# Swapping residues in a nanobody against a VRR-NUC domain-containing protein

The target is a VRR-NUC domain-containing protein from Bacteroidota: MKSLEGKLQTECFKWFRYAYPKYKKLFYAIPNGGSRNKIEAKNLKLQGVVPGVSDTCLAVPRNGYHGLYIEFKYGKNDLSDDQEEFLDEVKKQGYATAVVWTFDEFEKVITEYLK

The starting nanobody, numbered sequentially along its chain: QVQLVESGGGSVQAGGSLRLSCAASGSTLSKYTMAWFRQAPGKGREGVAVIGSKPKYADAVKGRFTISQDNAKNTLYLQMNSLKPEDTAMYYCAAISRYRYDILLFDASAYDYWGQGTQVTVSS

Predicted complex (target, then binder):
Amino acid sequence: MKSLEGKLQTECFKWFRYAYPKYKKLFYAIPNGGSRNKIEAKNLKLQGVVPGVSDTCLAVPRNGYHGLYIEFKYGKNDLSDDQEEFLDEVKKQGYATAVVWTFDEFEKVITEYLK
Amino acid sequence: QVQLVESGGGSVQAGGSLRLSCAASGSTLSKYTMAWFRQAPGKGREGVAVIGSKPKYADAVKGRFTISQDNAKNTLYLQMNSLKPEDTAMYYCAAISRYRYDILLFDASAYDYWGQGTQVTVSS
């Protein structure tokens, strides 16, 4: 992972694992990109890959939410249409969502969610 | 990018009503999660009402205030009924990208765009 988004995500996971070790297995990445661009998208779609699924999920219910999906962005990058649609759909199902561009935003989101 | 201008503030006696407006320009409101915040002297900004997929309200105003949005006029509203002296504050319209911080919607630090505010004064 050479992207600035990937570096941010790595930093956030390192912090999360130190701050909340008991949830280590419940905060996980959803690998929607990278090497998959070399595989025929039709076959991946038939195998259940959904465009726009968020980068990570925290499978811990809190504050009436079933869990929390987090999308990582960096700089001026913003959500794609597929990413916006996915976040809308999980919100309808009772999940919390967040889009974070910085470590400070991530820390604030997690700290508030897990109060 | 989006510019927000509040209006409709003023002085009113307790039990009265006011309707605040927030006119948006430079972008369409449908791209944002919109909120009203308020700030009394010497205090921090506190969330009052948020409109995303559904309206949400701070406990202190629930049942008395109604947030609404008119996309054709690109305008956000706050209908304030049964006003109390403790509602006295500068009221601000705020906006953030629709999916940025679902769980921080009442946290002022989560919002990127702000109006200049409109004063509401409620006398007893």

All structures and binding effects here are computed, not measured, and may be mistaken.

1. With tyrosine in place of Ser53, threonine in place of Leu105 and phenylalanine in place of Ala110, does the nanobody bind more or less avidly? The starting design has no reliable pose to read contacts from. Far more avidly, the prediction says, and this variant becomes the baseline. Tyr53 rests on target Tyr65 and Gly94, Thr105 hydrogen-bonds to target Glu112, and Phe110 lies against the helix carrying target Lys108, Val109 and Glu112. The rings may supply anchors that small side chains could not, though the swaps share the credit.

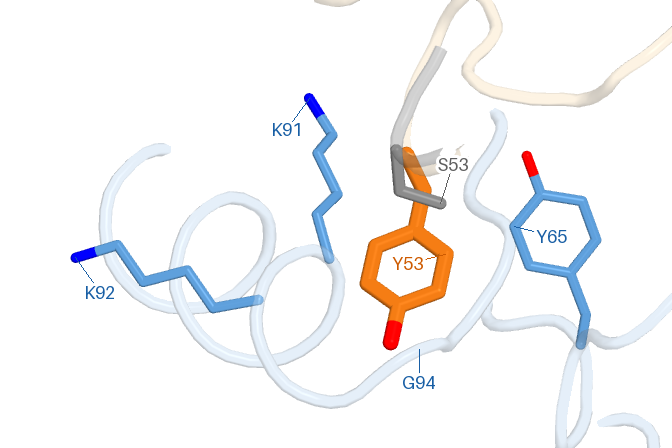
Tyrosine in place of Ser53 near target Tyr65 and Gly94, with the old binder laid onto the new pose (old side chain gray, new orange, target residues blue). Each close-up shows one of several predicted models, with close polar atoms joined by dashes; the text follows the consensus of the predictions, so the two can differ.

2. Which binds more strongly, the baseline or a variant with leucine in place of Ile103? The isoleucine leans on target Glu112. Their predicted binding looks equivalent, so the baseline stays. Leucine, an equally greasy isomer, makes the same contact.

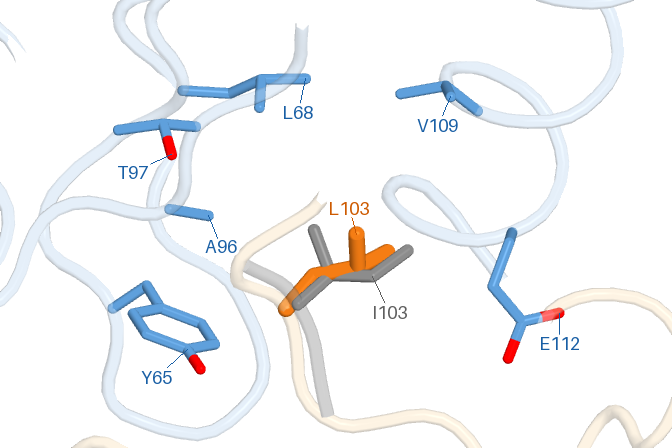
Leucine in place of Ile103, near target Val109 and Glu112.

3. How does binding shift, if at all, with aspartate in place of Ser97? This CDR3 serine has no lasting contact with the target. Predicted binding shifts upward, and the swap is kept. Aspartate has no lasting contact either, so the interface does not explain the gain.

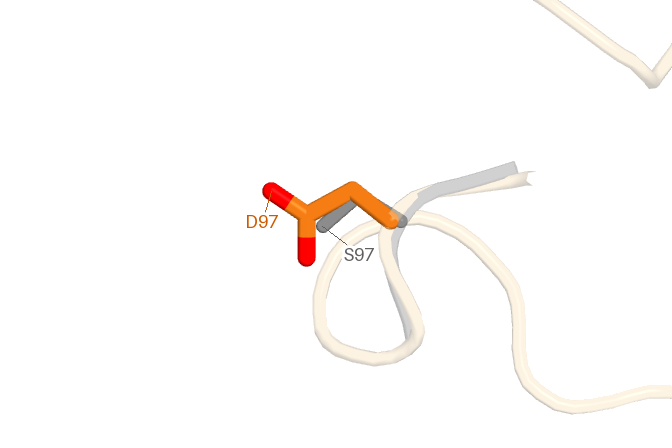
Aspartate in place of Ser97, with no target residue close enough to draw.

4. Stronger, weaker or unchanged: where does a variant with arginine in place of Tyr53 and lysine in place of Phe106 belong? Tyr53 sits on target Tyr65 and Gly94, while Phe106 grazes target Glu112. It is predicted to be much weaker and is dropped. Arg53 keeps Gly94 and hydrogen-bonds to the target's Gly64 backbone but loses Tyr65, and Lys106 finds no steady partner. Losing the contact between the two tyrosines is a plausible cause.

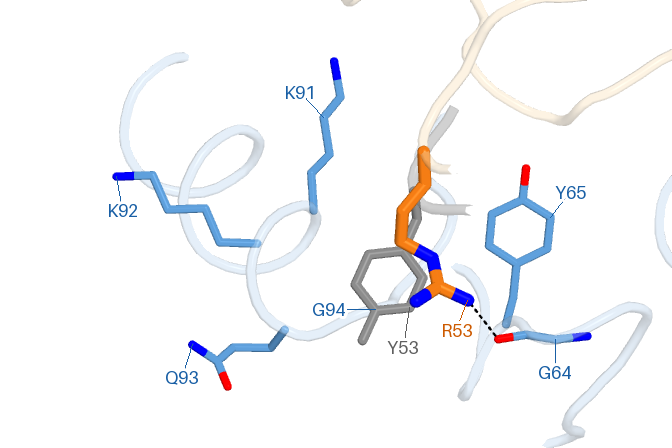
Arginine in place of Tyr53, near target Gly64, Tyr65 and Gly94.

5. Do lysine in place of Tyr99 and asparagine in place of Asp102 make a better binder? Tyr99 touches target Leu79, Glu84 and Asp88, hydrogen-bonding to the last. Asp102 meets target Lys91 and pairs backbones with target Thr97. Yes, by prediction, and both carry forward. Lys99 forms a salt bridge with Glu84, while Asn102 keeps the old contacts, packs against Thr97 and hydrogen-bonds to the target's Tyr95 backbone. Either the charge pairing or the amide's ability to donate a hydrogen bond could be helping.

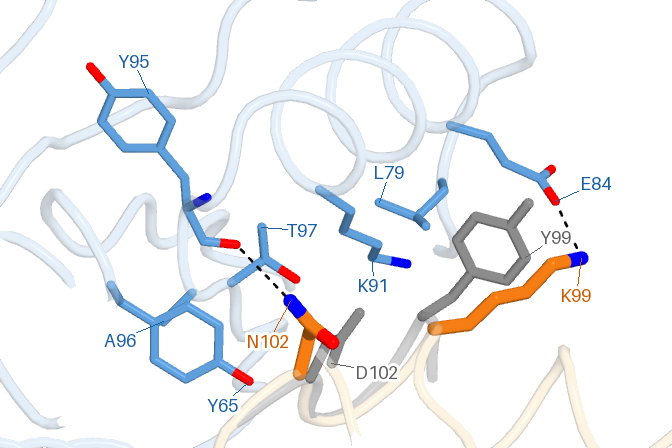
Lysine in place of Tyr99 and asparagine in place of Asp102, near target Glu84, Lys91, Tyr95 and Thr97.

6. Does leucine in place of Arg98 raise or lower avidity? Arg98 makes a backbone hydrogen bond to target Lys91. Apparently neither: modelled binding is unchanged, and the baseline stands. Leucine keeps that bond, which presumably needs no particular side chain.

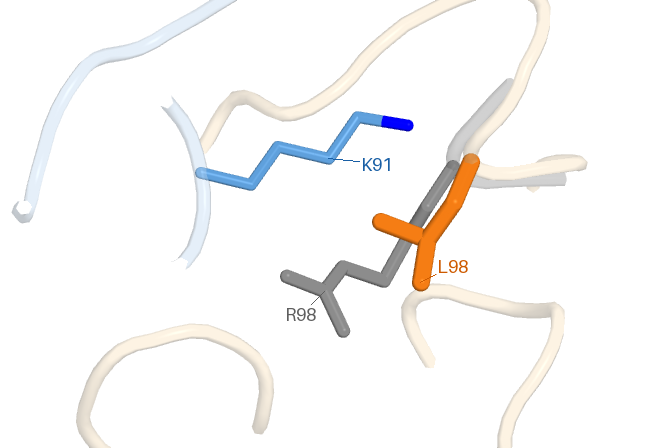
Leucine in place of Arg98, beside target Lys91.

7. How does asparagine in place of Lys56 rank against the baseline? This CDR2 lysine touches target Asn63 and hydrogen-bonds to it. The two come out level in the prediction, so lysine stays. Asn56 loses the contact, suggesting it matters little, although shifts elsewhere may compensate: binder Tyr53 gains a backbone bond to target Tyr65 as binder Leu104 stops packing there.

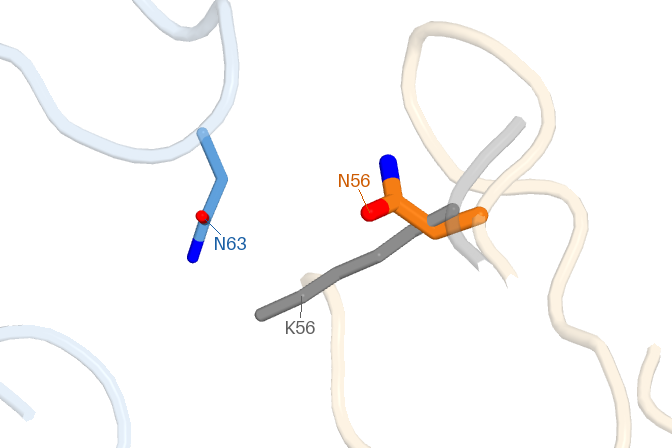
Asparagine in place of Lys56, near target Asn63.

8. Which way does binding move with arginine in place of Lys99, methionine in place of Asn102 and tryptophan in place of Ile103? The old residues engage the target at Glu84, at Lys91, Tyr95 and Thr97, and at Val109, respectively. Predicted binding falls sharply, and the variant is discarded. No reliable pose remains to inspect. Tryptophan may be too bulky, and methionine lacks asparagine's hydrogen-bonding amide, but neither is tested alone.

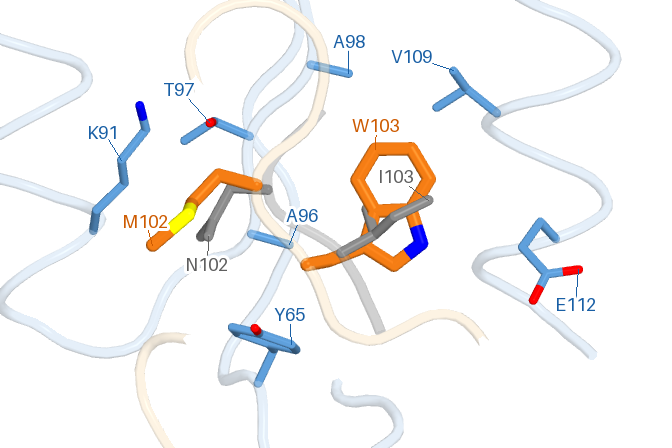
Tryptophan in place of Ile103 and methionine in place of Asn102, with target Tyr65, Thr97 and Val109.

9. Should tyrosine in place of Phe106, with leucine in place of Asp107, be filed as stronger, weaker or unchanged? Phe106 skims target Glu112, and Asp107 puts a like charge near it. Much weaker is the prediction, so neither is kept. Both new residues only brush Glu112, and binder Tyr53, Lys56 and Ile103 each lose contacts. Removing the repulsion does not appear sufficient, perhaps because the pair unsettles the loop.

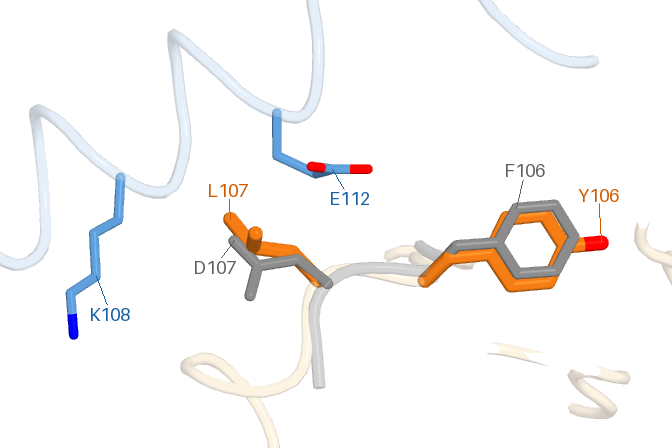
Leucine in place of Asp107 and tyrosine in place of Phe106, near target Lys108 and Glu112.

10. Is the version with proline in place of Ile103 a better binder than the baseline? The isoleucine now rests on target Val109. No, it is predicted to be far poorer, and is set aside. Pro103 sits against target Tyr65 and Ala96 instead. Its neighbors pick up contacts, but binder Tyr53 loses target Gly94 and binder Lys56 loses target Asn63. Proline's rigid backbone probably reshapes CDR3 and shifts the whole fit.

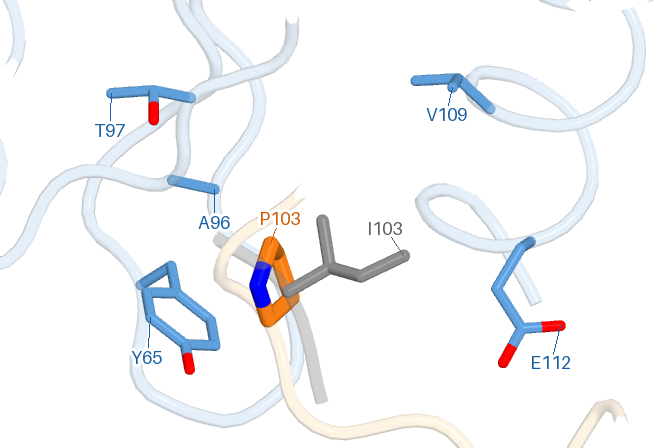
Proline in place of Ile103, near target Tyr65, Ala96 and Val109.

11. With leucine in place of each of Arg98, Ile103 and Phe106, plus asparagine in place of Asp107, is binding more or less avid? Arg98 bonds to target Lys91, Ile103 touches target Val109, and the other two lie near target Glu112. More avid, the model suggests, giving a new baseline. Leu98 keeps the backbone bond, Leu103 lightly touches a largely hydrophobic patch including target Tyr65, Leu68 and Val109, and Leu106 still grazes Glu112. Asn107 turns repulsion from Glu112 into a hydrogen bond. That is an appealing explanation, since the swaps at 98 and 103 were each neutral earlier, but it is not isolated.

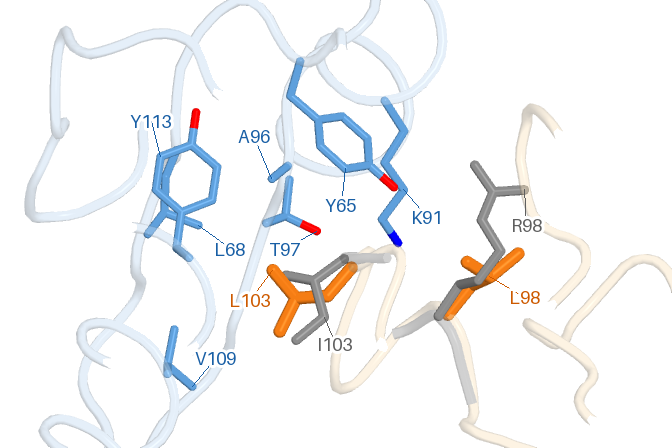
Leucine in place of Ile103 and Arg98, near target Tyr65, Leu68, Lys91 and Val109.

12. Which is stronger, the baseline or a variant with phenylalanine in place of both Leu98 and Leu104, methionine in place of Leu103 and isoleucine in place of Ser109? Leu98, Leu104 and Ser109 make backbone bonds to target Lys91, Tyr65 and Lys108, respectively; Leu104 also presses on Tyr65, and Leu103 brushes its patch. The baseline is predicted to be far stronger and remains. The backbone bonds survive and Phe98, Met103 and Ile109 add packing, but binder Phe104 and Tyr53 no longer pack on Tyr65. The extra bulk may pry CDR2 away.

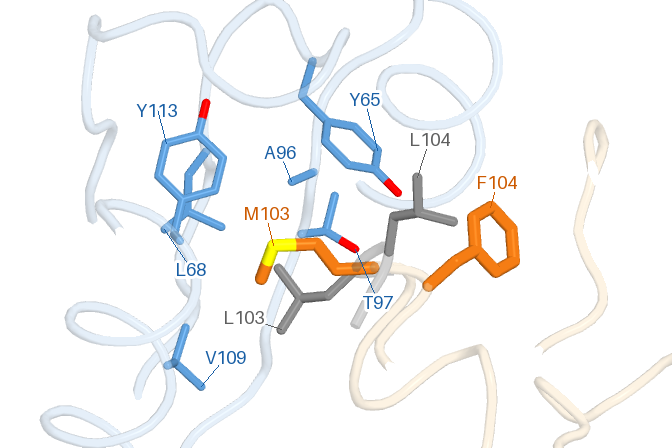
Methionine in place of Leu103 and phenylalanine in place of Leu104, near target Tyr65, Ala96 and Tyr113.

13. How does binding respond to serine in place of Tyr53, tyrosine in place of Lys99, isoleucine in place of Leu103 and methionine in place of Phe110? On the target, Tyr53 holds Asn63 through Tyr65, Lys99 pairs with Glu84, Leu103 skims its patch, and Phe110 covers Lys108, Val109 and Glu112. Computed binding drops steeply, and the baseline holds. Met110 keeps the helix contacts and Ile103 meets target Tyr113, but Ser53 has no steady contact and Tyr99 cannot form the salt bridge. Those two losses are the likeliest culprits.

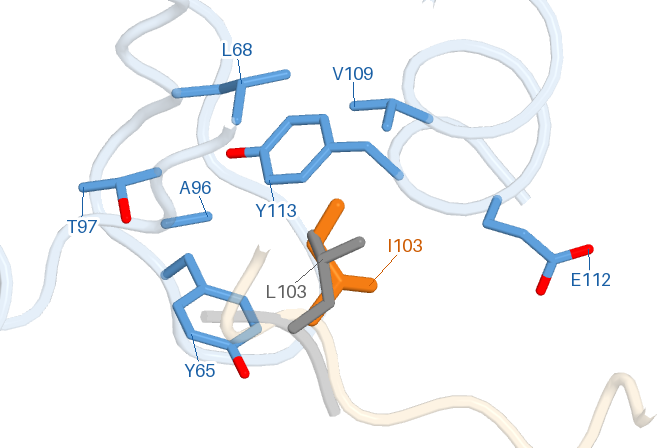
Isoleucine in place of Leu103, near target Tyr65, Val109 and Tyr113.

14. Do asparagine in place of Thr33 and alanine in place of Lys56 count as a gain, a loss or no change? Thr33, in CDR1, has no steady target contact, and Lys56 now only grazes target Asn63. A predicted gain, so both join the baseline. Neither new residue steadily touches the target, leaving the improvement unexplained.

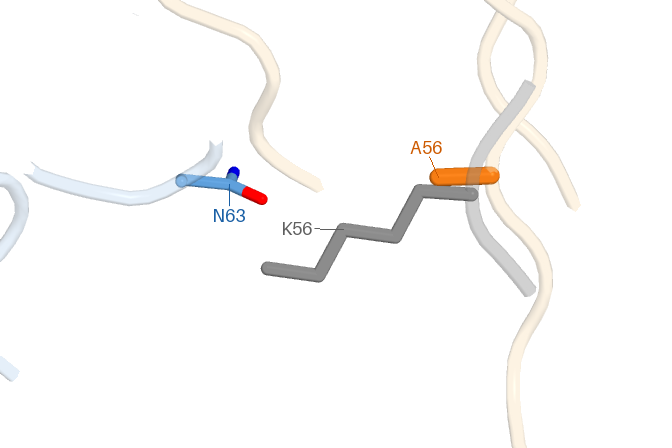
Alanine in place of Lys56, near target Asn63.

15. Does isoleucine in place of Arg100 give a better binder? Arg100 pairs backbones with target Val99 and forms a salt bridge with target Glu105. No, a poorer one by prediction, so arginine stays. Ile100 keeps the backbone bond and leans on target Trp101, which apparently does not repay the lost salt bridge.

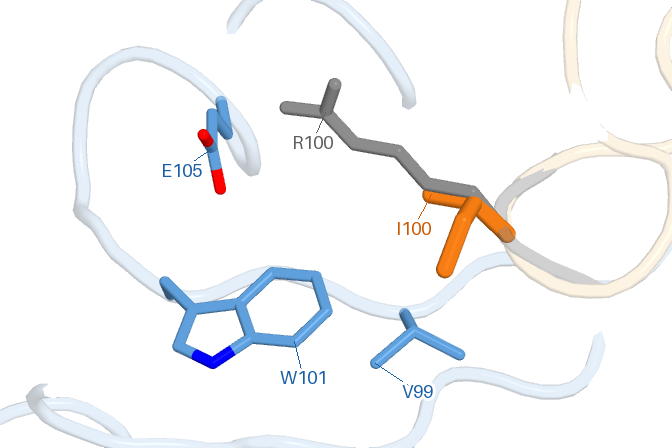
Isoleucine in place of Arg100, near target Val99, Trp101 and Glu105.

16. What happens to avidity with proline in place of Tyr53 and arginine in place of Phe110? Tyr53 lies along the target's Asn63–Tyr65 loop, and Phe110 on its Lys108–Glu112 helix. Predicted avidity plunges, and the variant is rejected. No dependable pose emerges. Both aromatic anchors go at once, and arginine could also be repelled by Lys108, so the blame cannot be divided.

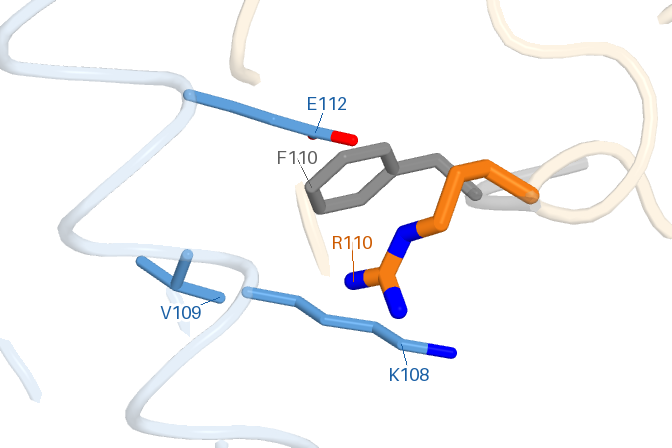
Arginine in place of Phe110, with target Lys108, Val109 and Glu112.

17. How does the baseline compare with a variant carrying arginine in place of both Lys99 and Leu104, and tyrosine in place of Asn102? Lys99 touches target Leu79 and Glu84, Asn102 engages target Lys91, Tyr95 and Thr97, and Leu104 holds target Asn63 and Tyr65. They are predicted to be on par, so the baseline stays. Arg99 forms salt bridges with target Asp78 and Glu84. Tyr102 packs on Tyr65 but gives up the Tyr95 hydrogen bond, and Arg104 retains only a backbone bond to Tyr65. Gains and losses may cancel.

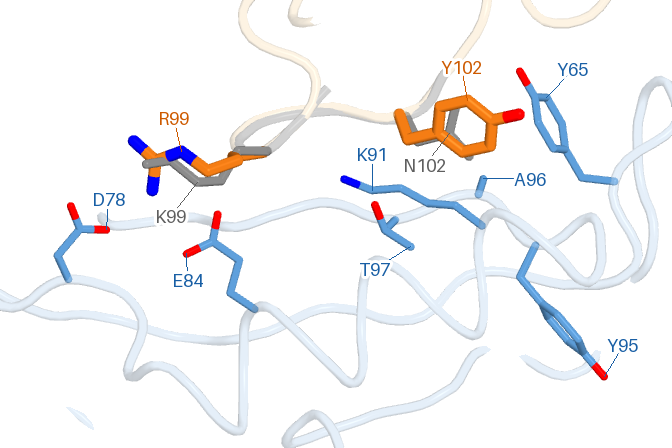
Tyrosine in place of Asn102 and arginine in place of Lys99, near target Tyr65, Asp78, Glu84 and Tyr95.

The best design overall is variant 14, predicted to bind far better than the start, with a confidently modelled interface: QVQLVESGGGSVQAGGSLRLSCAASGSTLSKYNMAWFRQAPGKGREGVAVIGYKPAYADAVKGRFTISQDNAKNTLYLQMNSLKPEDTAMYYCAAIDLKRYNLLTLNASFYDYWGQGTQVTVSS

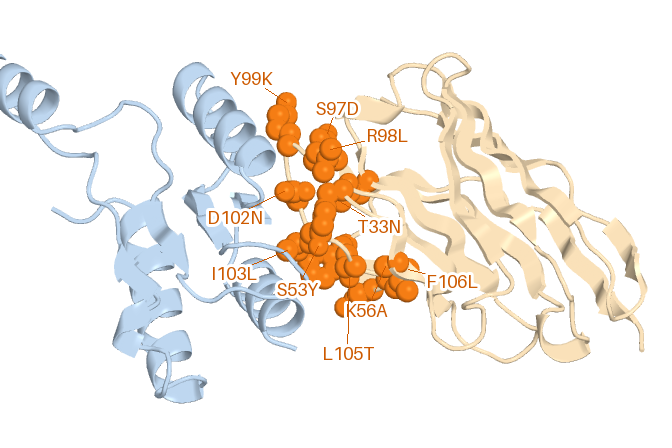
The final complex, with the target pale blue, the binder pale orange and side chains that differ from the start as orange spheres.

So what does this target want? The predictions favor a CDR3 that runs along the target's Ala96–Val99 strand, with binder Arg100 and Asn102 pairing backbones and Tyr101 against target Ala98 and Val109. They favor aromatic anchors at binder positions 53 and 110, on target Tyr65 and the Lys108–Glu112 helix, with binder Leu104 also covering Tyr65. Positive side chains at 99 and 100 suit target Glu84 and Glu105, while neutral hydrogen bonders at 105 and 107 suit target Glu112. Position 103 takes leucine or isoleucine, and 98 accepts arginine or leucine. Binder Asp97 and the Asn33/Ala56 pair help for reasons the contacts do not reveal.

The predictions argue against proline at 103 and against trading Arg100's charge for a greasy side chain. Less certainly, because those swaps came in groups, they also disfavor removing Tyr53 or crowding CDR3 with bulkier hydrophobic residues.